# Designing an antibody Fv against acyl carrier protein

The target is a bacterial acyl carrier protein.

Target sequence: MDRSKLLEQVVDVIADTLSVKKEAINEDTNLVDDIQVDSLDMVDLVLAIEQEFGIEIKDEDITPDIKTIKDVVELLEKYLKI

Starting design, numbered sequentially along each chain: VH: QVQLQESGPGLVKPSETLSLTCTVSGGSISTFRYQWGWIRQPPGKGLEWIGSIDYWGITKYNPSLKSRVTISVDTSKNQFSLKMNSMTAADTAVYYCARRERLRGPSSTSKLVTAIPYWGQGTLVTVSS VL: QSALTQPPSVSGAPGQRVAISCTGSSANIVGGIDFHWYQQLPRTAPKLLIYGNDQLPSGVPDRFSGSQSGTSASLVITGLQPEDEADYFCQSGPDRDRRIVFGTGTKVTVL

Backbone model:
């Protein structure tokens, strides 16, 4: 899977989970500042990503450094080893 | 299997501060997956939510209690705590700690809901005057 | 803050059906329209009985069922058993402020 395809899948999951239009988000979108994700939304998002990609994200990988959709994609590249 | 156990004094004098601790065993408190909360029940009466704390340290409190309540976490001891100041006789209750979870509905839906599947056994706190 | 309204008590003989209503208004429904139910046996902590309106946790007998319509929810016990004698609380929430609202509670008496 290339990064462009991965980004598209992540955008789809985020848009569906948060009920946000996918046209309004891109890899530079900040989850908190741009779409007002709160901590409950973050739990929902992590669970949806785990289900979509068949992975289990460790608690220590959920850090304040995860701010944008690009950060989410980079974390996923680590777990998917791409 | 996760277990929650309240500890603290059973008797508090009016105007003083209640301090309760919940010890979590059989699982780690340091996880984003759960929120850790306090609920109380006056004898013979209903349940009242006090507040909760999440993995990031964000607290949410019942508006009617917010000015008197602090919830905190001690990850090194796998515990979370309740402090409630200015206690009165009306605060006499059984206090429960609890773990809140996001639960999935039927496998054909993507909707998540938040419920409280794990409760401590409760501790009675009496405010004597 | 505001409680969801439940009848104070209901009763039935063993084997009968009882139903417990839980009524909110649009103003005091938190977290959407998902209702949860808790069973509290005498001198015990509440136990999650139903979540998400109609989902039974593992170990809960299928004689318990739940439903939701508008701002109201219902818990039904069919084939009532003596061990079902308990207090039952509905719950809505949490909202974005993590608020939880419990119902006023219903005592079920088995005759």
């Amino acid at each position: 899977m290339d990064r462009s395809k991965l980004l598209e899948q992540v955008v789809d999951v985020i848009a569906d989970t948060l009920s946000v239009k996918k046209e309004a988000i891109n890899e530079d979108t900040n989850l908190v500042d741009d779409i007002q994700v709160d901590s409950l939304d973050m739990v929902d998002l992590v669970l949806a990503i785990e289900q979509e990609f068949g992975i289990e994200i460790k608690d220590e990988d959920i850090t304040p450094d995860i701010k944008t959709i690009k950060d989410v994609v980079e974390l996923l590249e680590k777990y998917l080893k791409i | 299997q996760v277990q929650l156990q309240e500890s603290g004094p059973g008797l508090v004098k009016p105007s003083e501060t209640l301090s309760l601790t919940c010890t979590v065993s059989g699982g780690s408190i340091s996880t984003f997956r759960y929120q850790w909360g306090w609920i109380r029940q006056p004898p013979g009466k209903g349940l009242e939510w006090i507040g909760s704390i999440d993995y990031w340290g964000i607290t949410k409190y019942n508006p009617s209690l917010k000015s008197r309540v602090t919830i905190s976490v001690d990850t090194s001891k796998n515990q979370f705590s309740l402090k409630m100041n200015s206690m009165t006789a009306a605060d006499t209750a059984v206090y429960y700690c609890a773990r809140r979870e996001r639960l999935r509905g039927p496998s054909s839906t993507s909707k998540l809901v938040t419920a409280i599947p794990y409760w401590g056994q409760g501790t009675l706190v009496t405010v004597s005057s | 803050q505001s409680a969801l309204t439940q009848p104070p008590s209901v009763s039935g003989a063993p084997g009968q059906r009882v139903a417990i209503s839980c009524t909110g208004s649009s103003a005091n429904i938190v977290g959407g329209i998902d209702f949860h139910w808790y069973q509290q046996l005498p001198r015990t902590a509440p136990k999650l009985l139903i979540y998400g309106n109609d989902q039974l946790p593992s170990g809960v007998p299928d004689r318990f069922s739940g439903s939701q319509s508008g701002t109201s929810a219902s818990l039904v016990i069919t084939g009532l058993q003596p061990e079902d004698e308990a207090d039952y609380f509905c719950q809505s929430g949490p909202d974005r402020d993590r608020r939880i609202v419990f119902g006023t509670g219903t005592k079920v008496t088995v005759l």

All structures and binding changes here are computed predictions, not measurements.

## Trial 1: heavy-chain R33W

R33, in CDR-H1, forms a salt bridge with target E50 and hydrogen-bonds to the target's I57 backbone. Rate R33W for predicted binding: helps, hurts, or neutral?

Result: Roughly neutral, so the starting design stays. The pose shifts, and W33 packs against target V43 and D59, hydrogen-bonding to the latter. These gains may simply offset the losses.

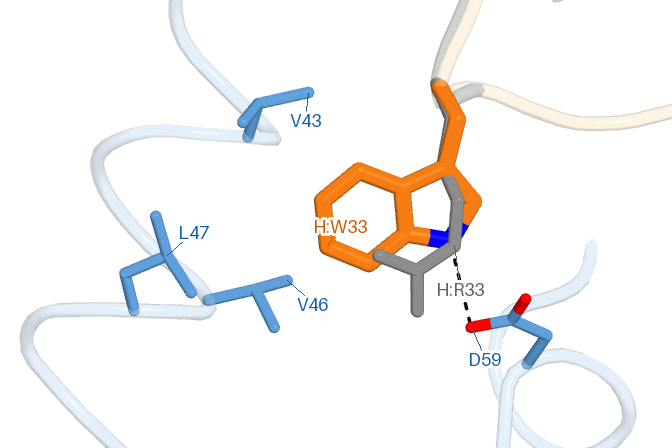
Heavy-chain R33W near target V43 and D59, with the old binder laid onto the new pose (old side chain gray, new orange, target blue). The close-ups each come from a single predicted structure, whose polar contacts are dashed; a bond that most other predictions lack is treated as absent in the text.

## Trial 2: heavy-chain R102L

R102, in CDR-H3, lies against target L40 and V43 and pairs with D44. Is R102L a predicted upgrade over the running best?

Result: No, a downgrade, and it is dropped. No reliable pose emerges. Leucine keeps a hydrocarbon surface but probably misses the charge that complements target D44.

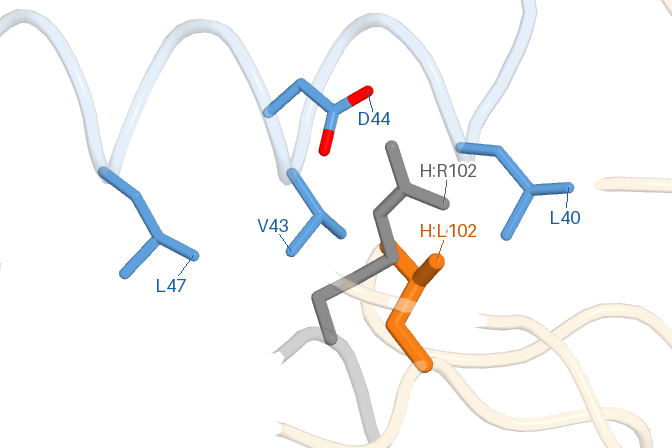
Heavy-chain R102L beside target L40, V43 and D44.

## Trial 3: heavy-chain Y55M/R102K

Y55, in CDR-H2, hydrogen-bonds to the target's D59 backbone, while R102 pairs with target D44. Would this variant be expected to bind weaker than the running best, or stronger?

Result: Much stronger, most likely, and it becomes the running best. K102 keeps the salt bridge and packs along target L40, V43 and D44; M55 makes no lasting contact. The pose shifts, bringing heavy-chain F32 onto target M42 and heavy-chain Q35 to target D38. The new seating may explain the gain, but neither change can be credited alone.

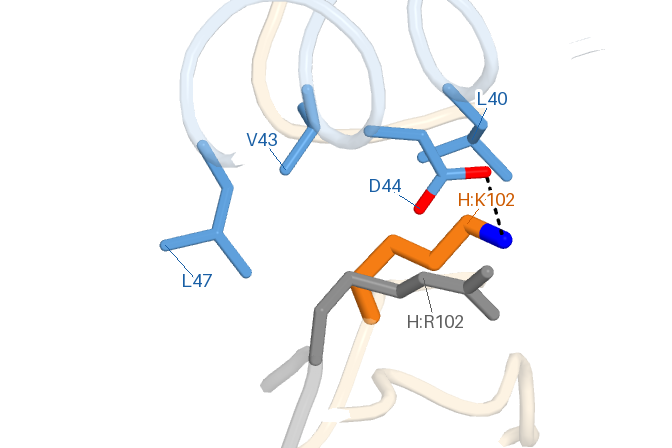
Heavy-chain R102K beside target L40, V43 and D44.

## Trial 4: heavy-chain T114F

T114, in CDR-H3, just grazes target L40. Does T114F help predicted binding, hurt it, or do neither?

Result: It hurts badly and is discarded. F114 packs against target L40, but heavy-chain F32 and D54 lose hydrogen bonds to target S39. The bulky ring may nudge neighbors out of place.

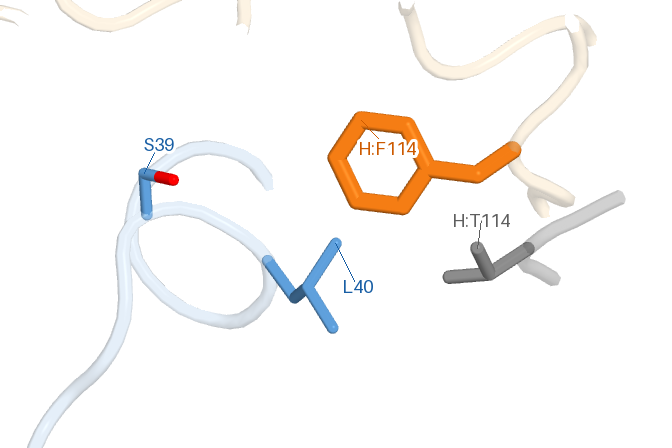
Heavy-chain T114F near target S39 and L40.

## Trial 5: heavy-chain I58V

I58, in CDR-H2, rests against target V32 and D38. Is I58V an upgrade in predicted binding?

Result: Yes, and it is carried forward. V58 keeps both contacts, while heavy-chain M55 reaches target T63 and P64 and heavy-chain W56 reaches target V32. The shorter side chain perhaps lets the loop settle closer.

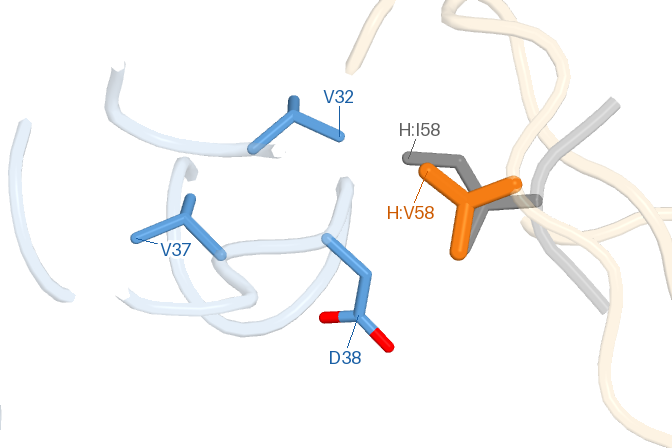
Heavy-chain I58V near target V32 and D38.

## Trial 6: heavy-chain R33H

In the current pose, R33 packs against target D59 and forms a salt bridge with it. Should R33H make modelled binding weaker or stronger?

Result: Weaker, most likely, so R33 stays. H33 touches and hydrogen-bonds to target D59 but, being mostly uncharged, probably cannot replace the ion pair in this pose.

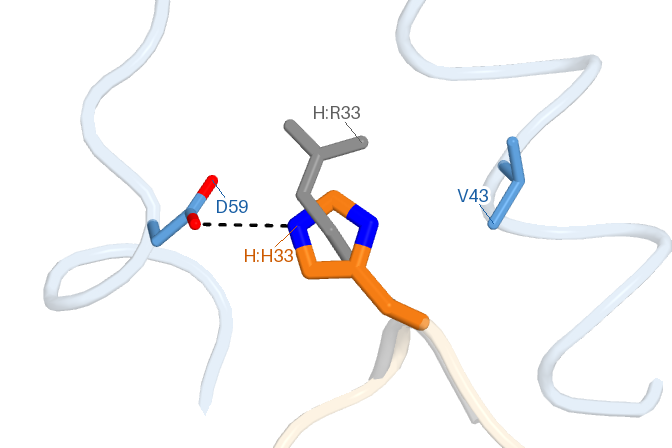
Heavy-chain R33H near target V43 and D59.

## Trial 7: heavy-chain K102T

K102 runs along target L40 and V43 and pairs with D44. Rate K102T for predicted binding: helps, hurts, or neutral?

Result: Hurts, and K102 stays. T102 reaches only target V43. Together with the leucine trial, this suggests the position needs both length and positive charge.

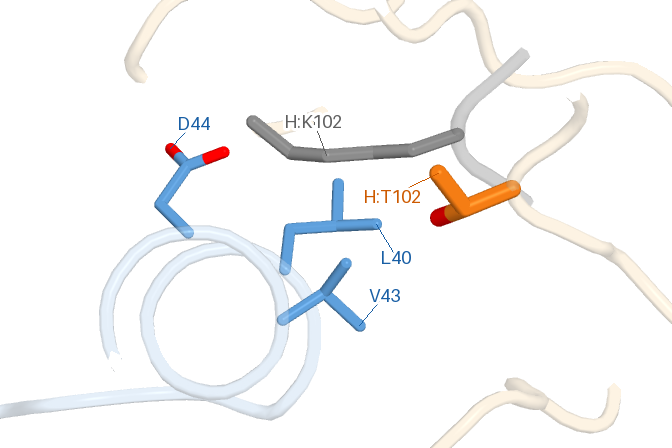
Heavy-chain K102T beside target L40, V43 and D44.

## Trial 8: heavy-chain T31N/K60R/T114A and light-chain I100V

Heavy-chain K60 brushes target D38, and T114 now rests on target L40. Heavy-chain T31 and light-chain I100 have no regular partner. Is this set a predicted upgrade?

Result: Yes, and all four changes are kept. R60 forms a salt bridge with target D38 and hydrogen-bonds to the target's Q36 backbone. N31 and A114 graze target D59 and L40 respectively, and V100 stays clear. Heavy-chain W56 adds contacts with target P64 and K67. Arginine's reach could explain the gain, but no change is isolated.

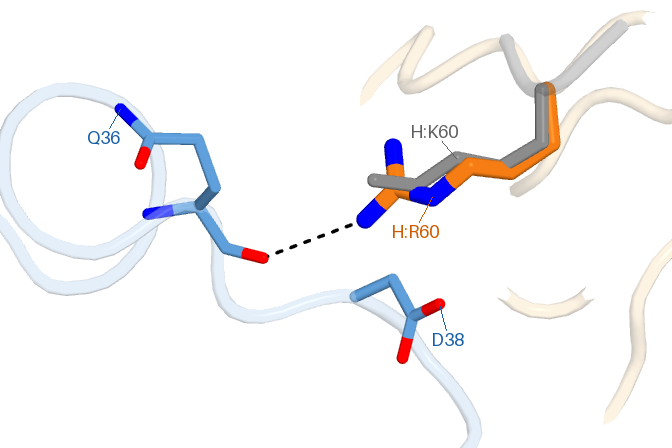
Heavy-chain K60R near target Q36 and D38.

## Trial 9: heavy-chain F32L

F32, in CDR-H1, nestles among target M42, V43, V46, D59 and I62. Would F32L be expected to bind weaker than the running best, or stronger?

Result: Much weaker, most likely, so it is dropped. L32 touches target I62, T63 and P64, leaving the helix that carries M42, V43 and V46. Leucine seems too small to span this hydrophobic patch.

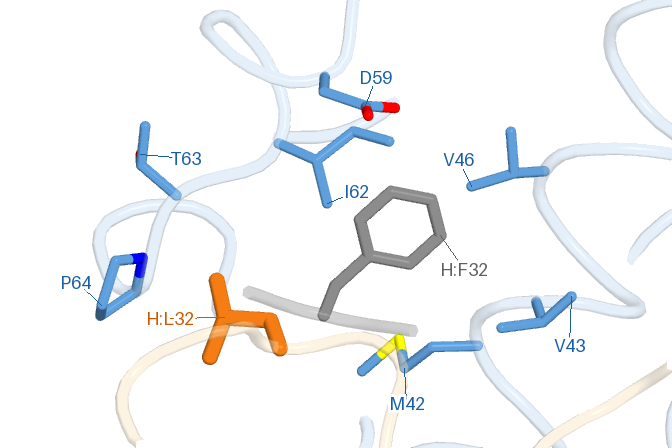
Heavy-chain F32L among target M42, V43, V46, I62 and P64.

## Trial 10: heavy-chain Y34Q/R60S/S110Q and light-chain R98Y

Heavy-chain Y34 bonds through its backbone to target S39, R60 holds target Q36 and D38, and S110 has no stable contact. Light-chain R98 pairs with target D38 and D41. Do these changes help predicted binding, hurt it, or do neither?

Result: They hurt greatly, and none is kept. Q34 retains the backbone bond, S60 and Q110 do not engage, and Y98 only hydrogen-bonds to target D41. Removing both arginines from this acidic patch is a likely, though unseparated, cause.

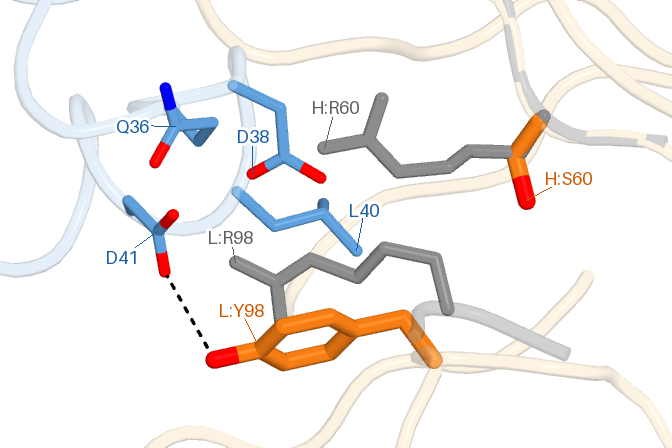
Light-chain R98Y and heavy-chain R60S near target Q36, D38 and D41.

## Trial 11: heavy-chain F32I and light-chain R98Y

F32 covers the patch around target M42 and I62, while R98 pairs with target D38 and D41. Is this combination a predicted upgrade?

Result: No, a steep downgrade, and it is discarded. I32 touches only target I62 and P64, and Y98 disengages. Lost packing and lost charge may both contribute.

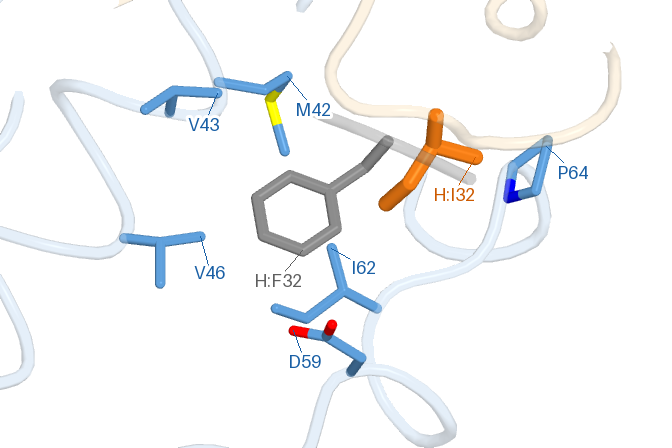
Heavy-chain F32I among target M42, V46, I62 and P64.

## Trial 12: heavy-chain D54R/R100Y/S110N/L112M

D54 hydrogen-bonds to the target's S39 backbone. In CDR-H3, R100 leans on target L40, L112 leans on target L47, and S110 has no stable contact. Should modelled binding be weaker or stronger?

Result: Much weaker, most likely, so the running best stands. No trustworthy pose is found, leaving no contacts to explain the loss. Adding an arginine near acidic residues is evidently no guarantee.

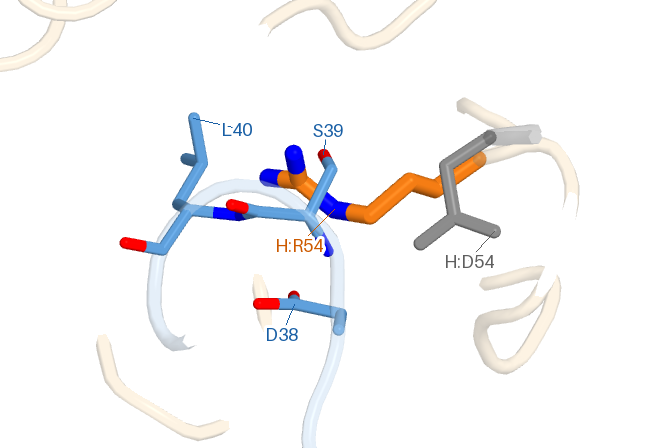
Heavy-chain D54R near target D38, S39 and L40, with the variant laid onto the earlier design's pose.

## Trial 13: heavy-chain R60L/R100K/S110N/A114I

R60 holds target Q36 and D38, R100 packs against target L40, A114 grazes it, and S110 is unengaged. Rate this set for predicted binding: helps, hurts, or neutral?

Result: Hurts badly, and it is dropped. L60 and N110 find no partner, K100 only brushes target L40, and I114 packs against it. The missing salt bridge and renewed bulk at 114 are both plausible causes.

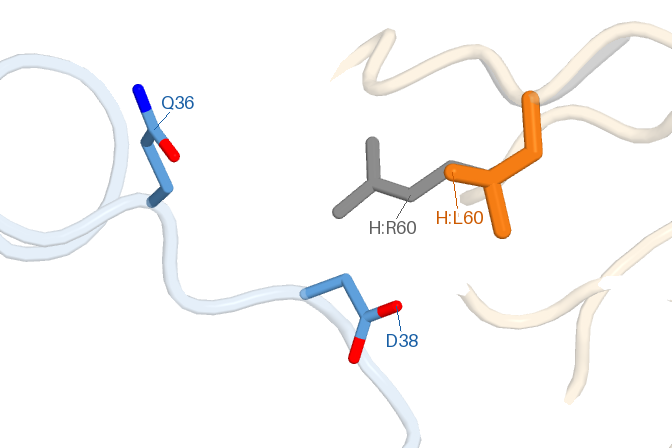
Heavy-chain R60L near target Q36 and D38.

## Trial 14: heavy-chain I29V

I29, in CDR-H1, has no persistent target contact. Is I29V a predicted upgrade over the running best?

Result: No, a sideways move, and I29 stays. V29 is also clear of the target, so this small trim probably leaves the interface undisturbed.

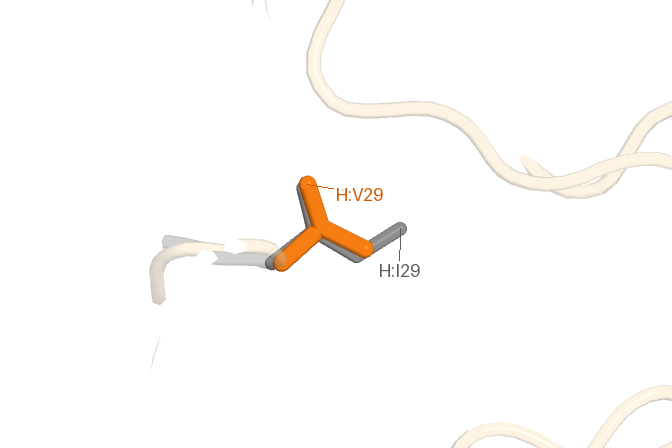
Heavy-chain I29V, with no target residue close enough to draw.

## Trial 15: heavy-chain F32A

F32 spans target M42, V43, V46, D59 and I62. Would F32A be expected to bind weaker or stronger?

Result: Much weaker, most likely, and F32 stays. A32 reaches only target I62, and heavy-chain W56 loses its hydrogen bond to target P64. A methyl group presumably leaves the patch largely uncovered.

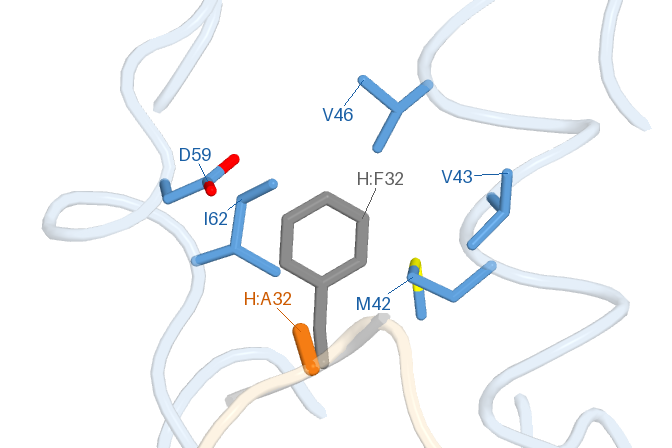
Heavy-chain F32A among target M42, V43, V46 and I62.

## Trial 16: heavy-chain F32Q/Q35N/M55I/K102Y

F32 covers the hydrophobic patch, Q35 hydrogen-bonds to target D38, M55 lies along target I62, T63 and P64, and K102 pairs with target D44. Do these changes help predicted binding, hurt it, or do neither?

Result: They hurt severely, and none is kept. The pose is too uncertain to interpret, though earlier single changes suggest that losing F32 and K102 contributes.

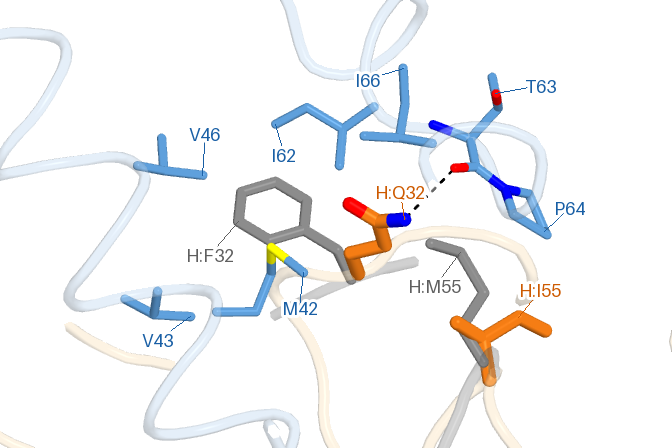
Heavy-chain F32Q/M55I near target M42, V46, I62 and P64.

## Trial 17: heavy-chain F32K

F32 sits between the target's M42–V46 helix and I62, also touching target D59. Is F32K a predicted upgrade?

Result: No, a large downgrade, and it is discarded. K32 touches only target P64 and forms no salt bridge with D59. A flexible, charged side chain appears ill-suited to this mostly nonpolar spot.

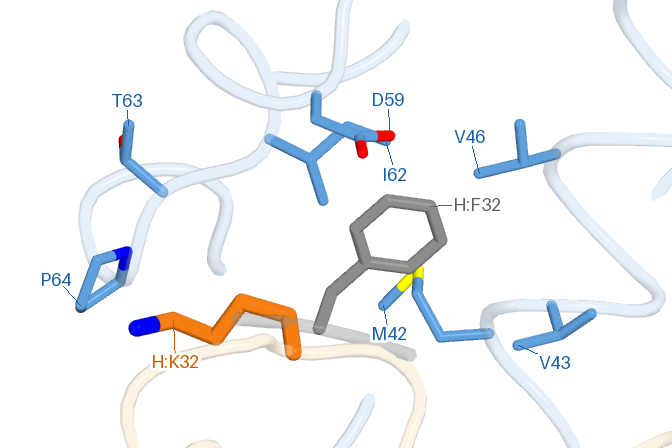
Heavy-chain F32K among target M42, V46, D59 and P64.

## What this target wants from a binder

The overall best comes from trial 8 and carries heavy-chain T31N/Y55M/I58V/K60R/R102K/T114A and light-chain I100V. It is predicted to bind far better than the starting design, with a confidently modelled interface.

Final design: VH: QVQLQESGPGLVKPSETLSLTCTVSGGSISNFRYQWGWIRQPPGKGLEWIGSIDMWGVTRYNPSLKSRVTISVDTSKNQFSLKMNSMTAADTAVYYCARREKLRGPSSTSKLVAAIPYWGQGTLVTVSS VL: QSALTQPPSVSGAPGQRVAISCTGSSANIVGGIDFHWYQQLPRTAPKLLIYGNDQLPSGVPDRFSGSQSGTSASLVITGLQPEDEADYFCQSGPDRDRRVVFGTGTKVTVL

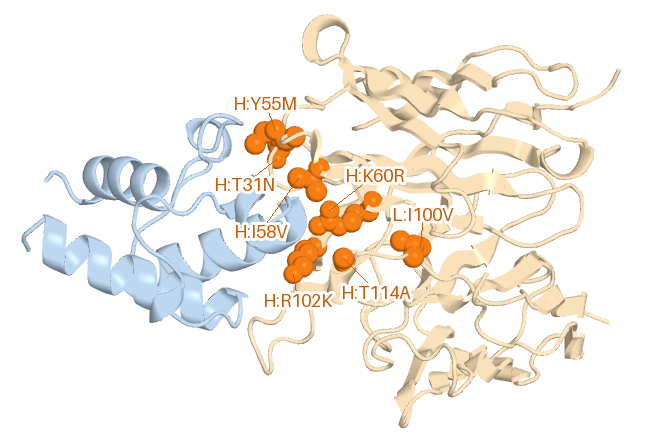
The final complex, with the target pale blue, the binder pale orange and side chains that differ from the start as orange spheres.

The predictions favor a hydrophobic center. Heavy-chain F32 lays an aromatic ring across target M42, V43, V46 and I62. Beside it, heavy-chain M55 and W56 cover the target's loop around P64, although W56 is never varied.

Around that center, they favor long, positive side chains facing the target's aspartates: heavy-chain R33 at D59, R60 at D38 and K102 at D44, and light-chain R98 at D38 and D41. Single changes support R33 and K102; evidence for the others comes only from combinations. Heavy-chain Y34, Q35 and D54 add hydrogen bonds at target D38 and S39.

They also favor modest size at heavy-chain 58 and 114. The changes to avoid are smaller or polar replacements for heavy-chain F32, bulk against target L40 from heavy-chain 114, and neutral residues in place of the final pose's salt bridges.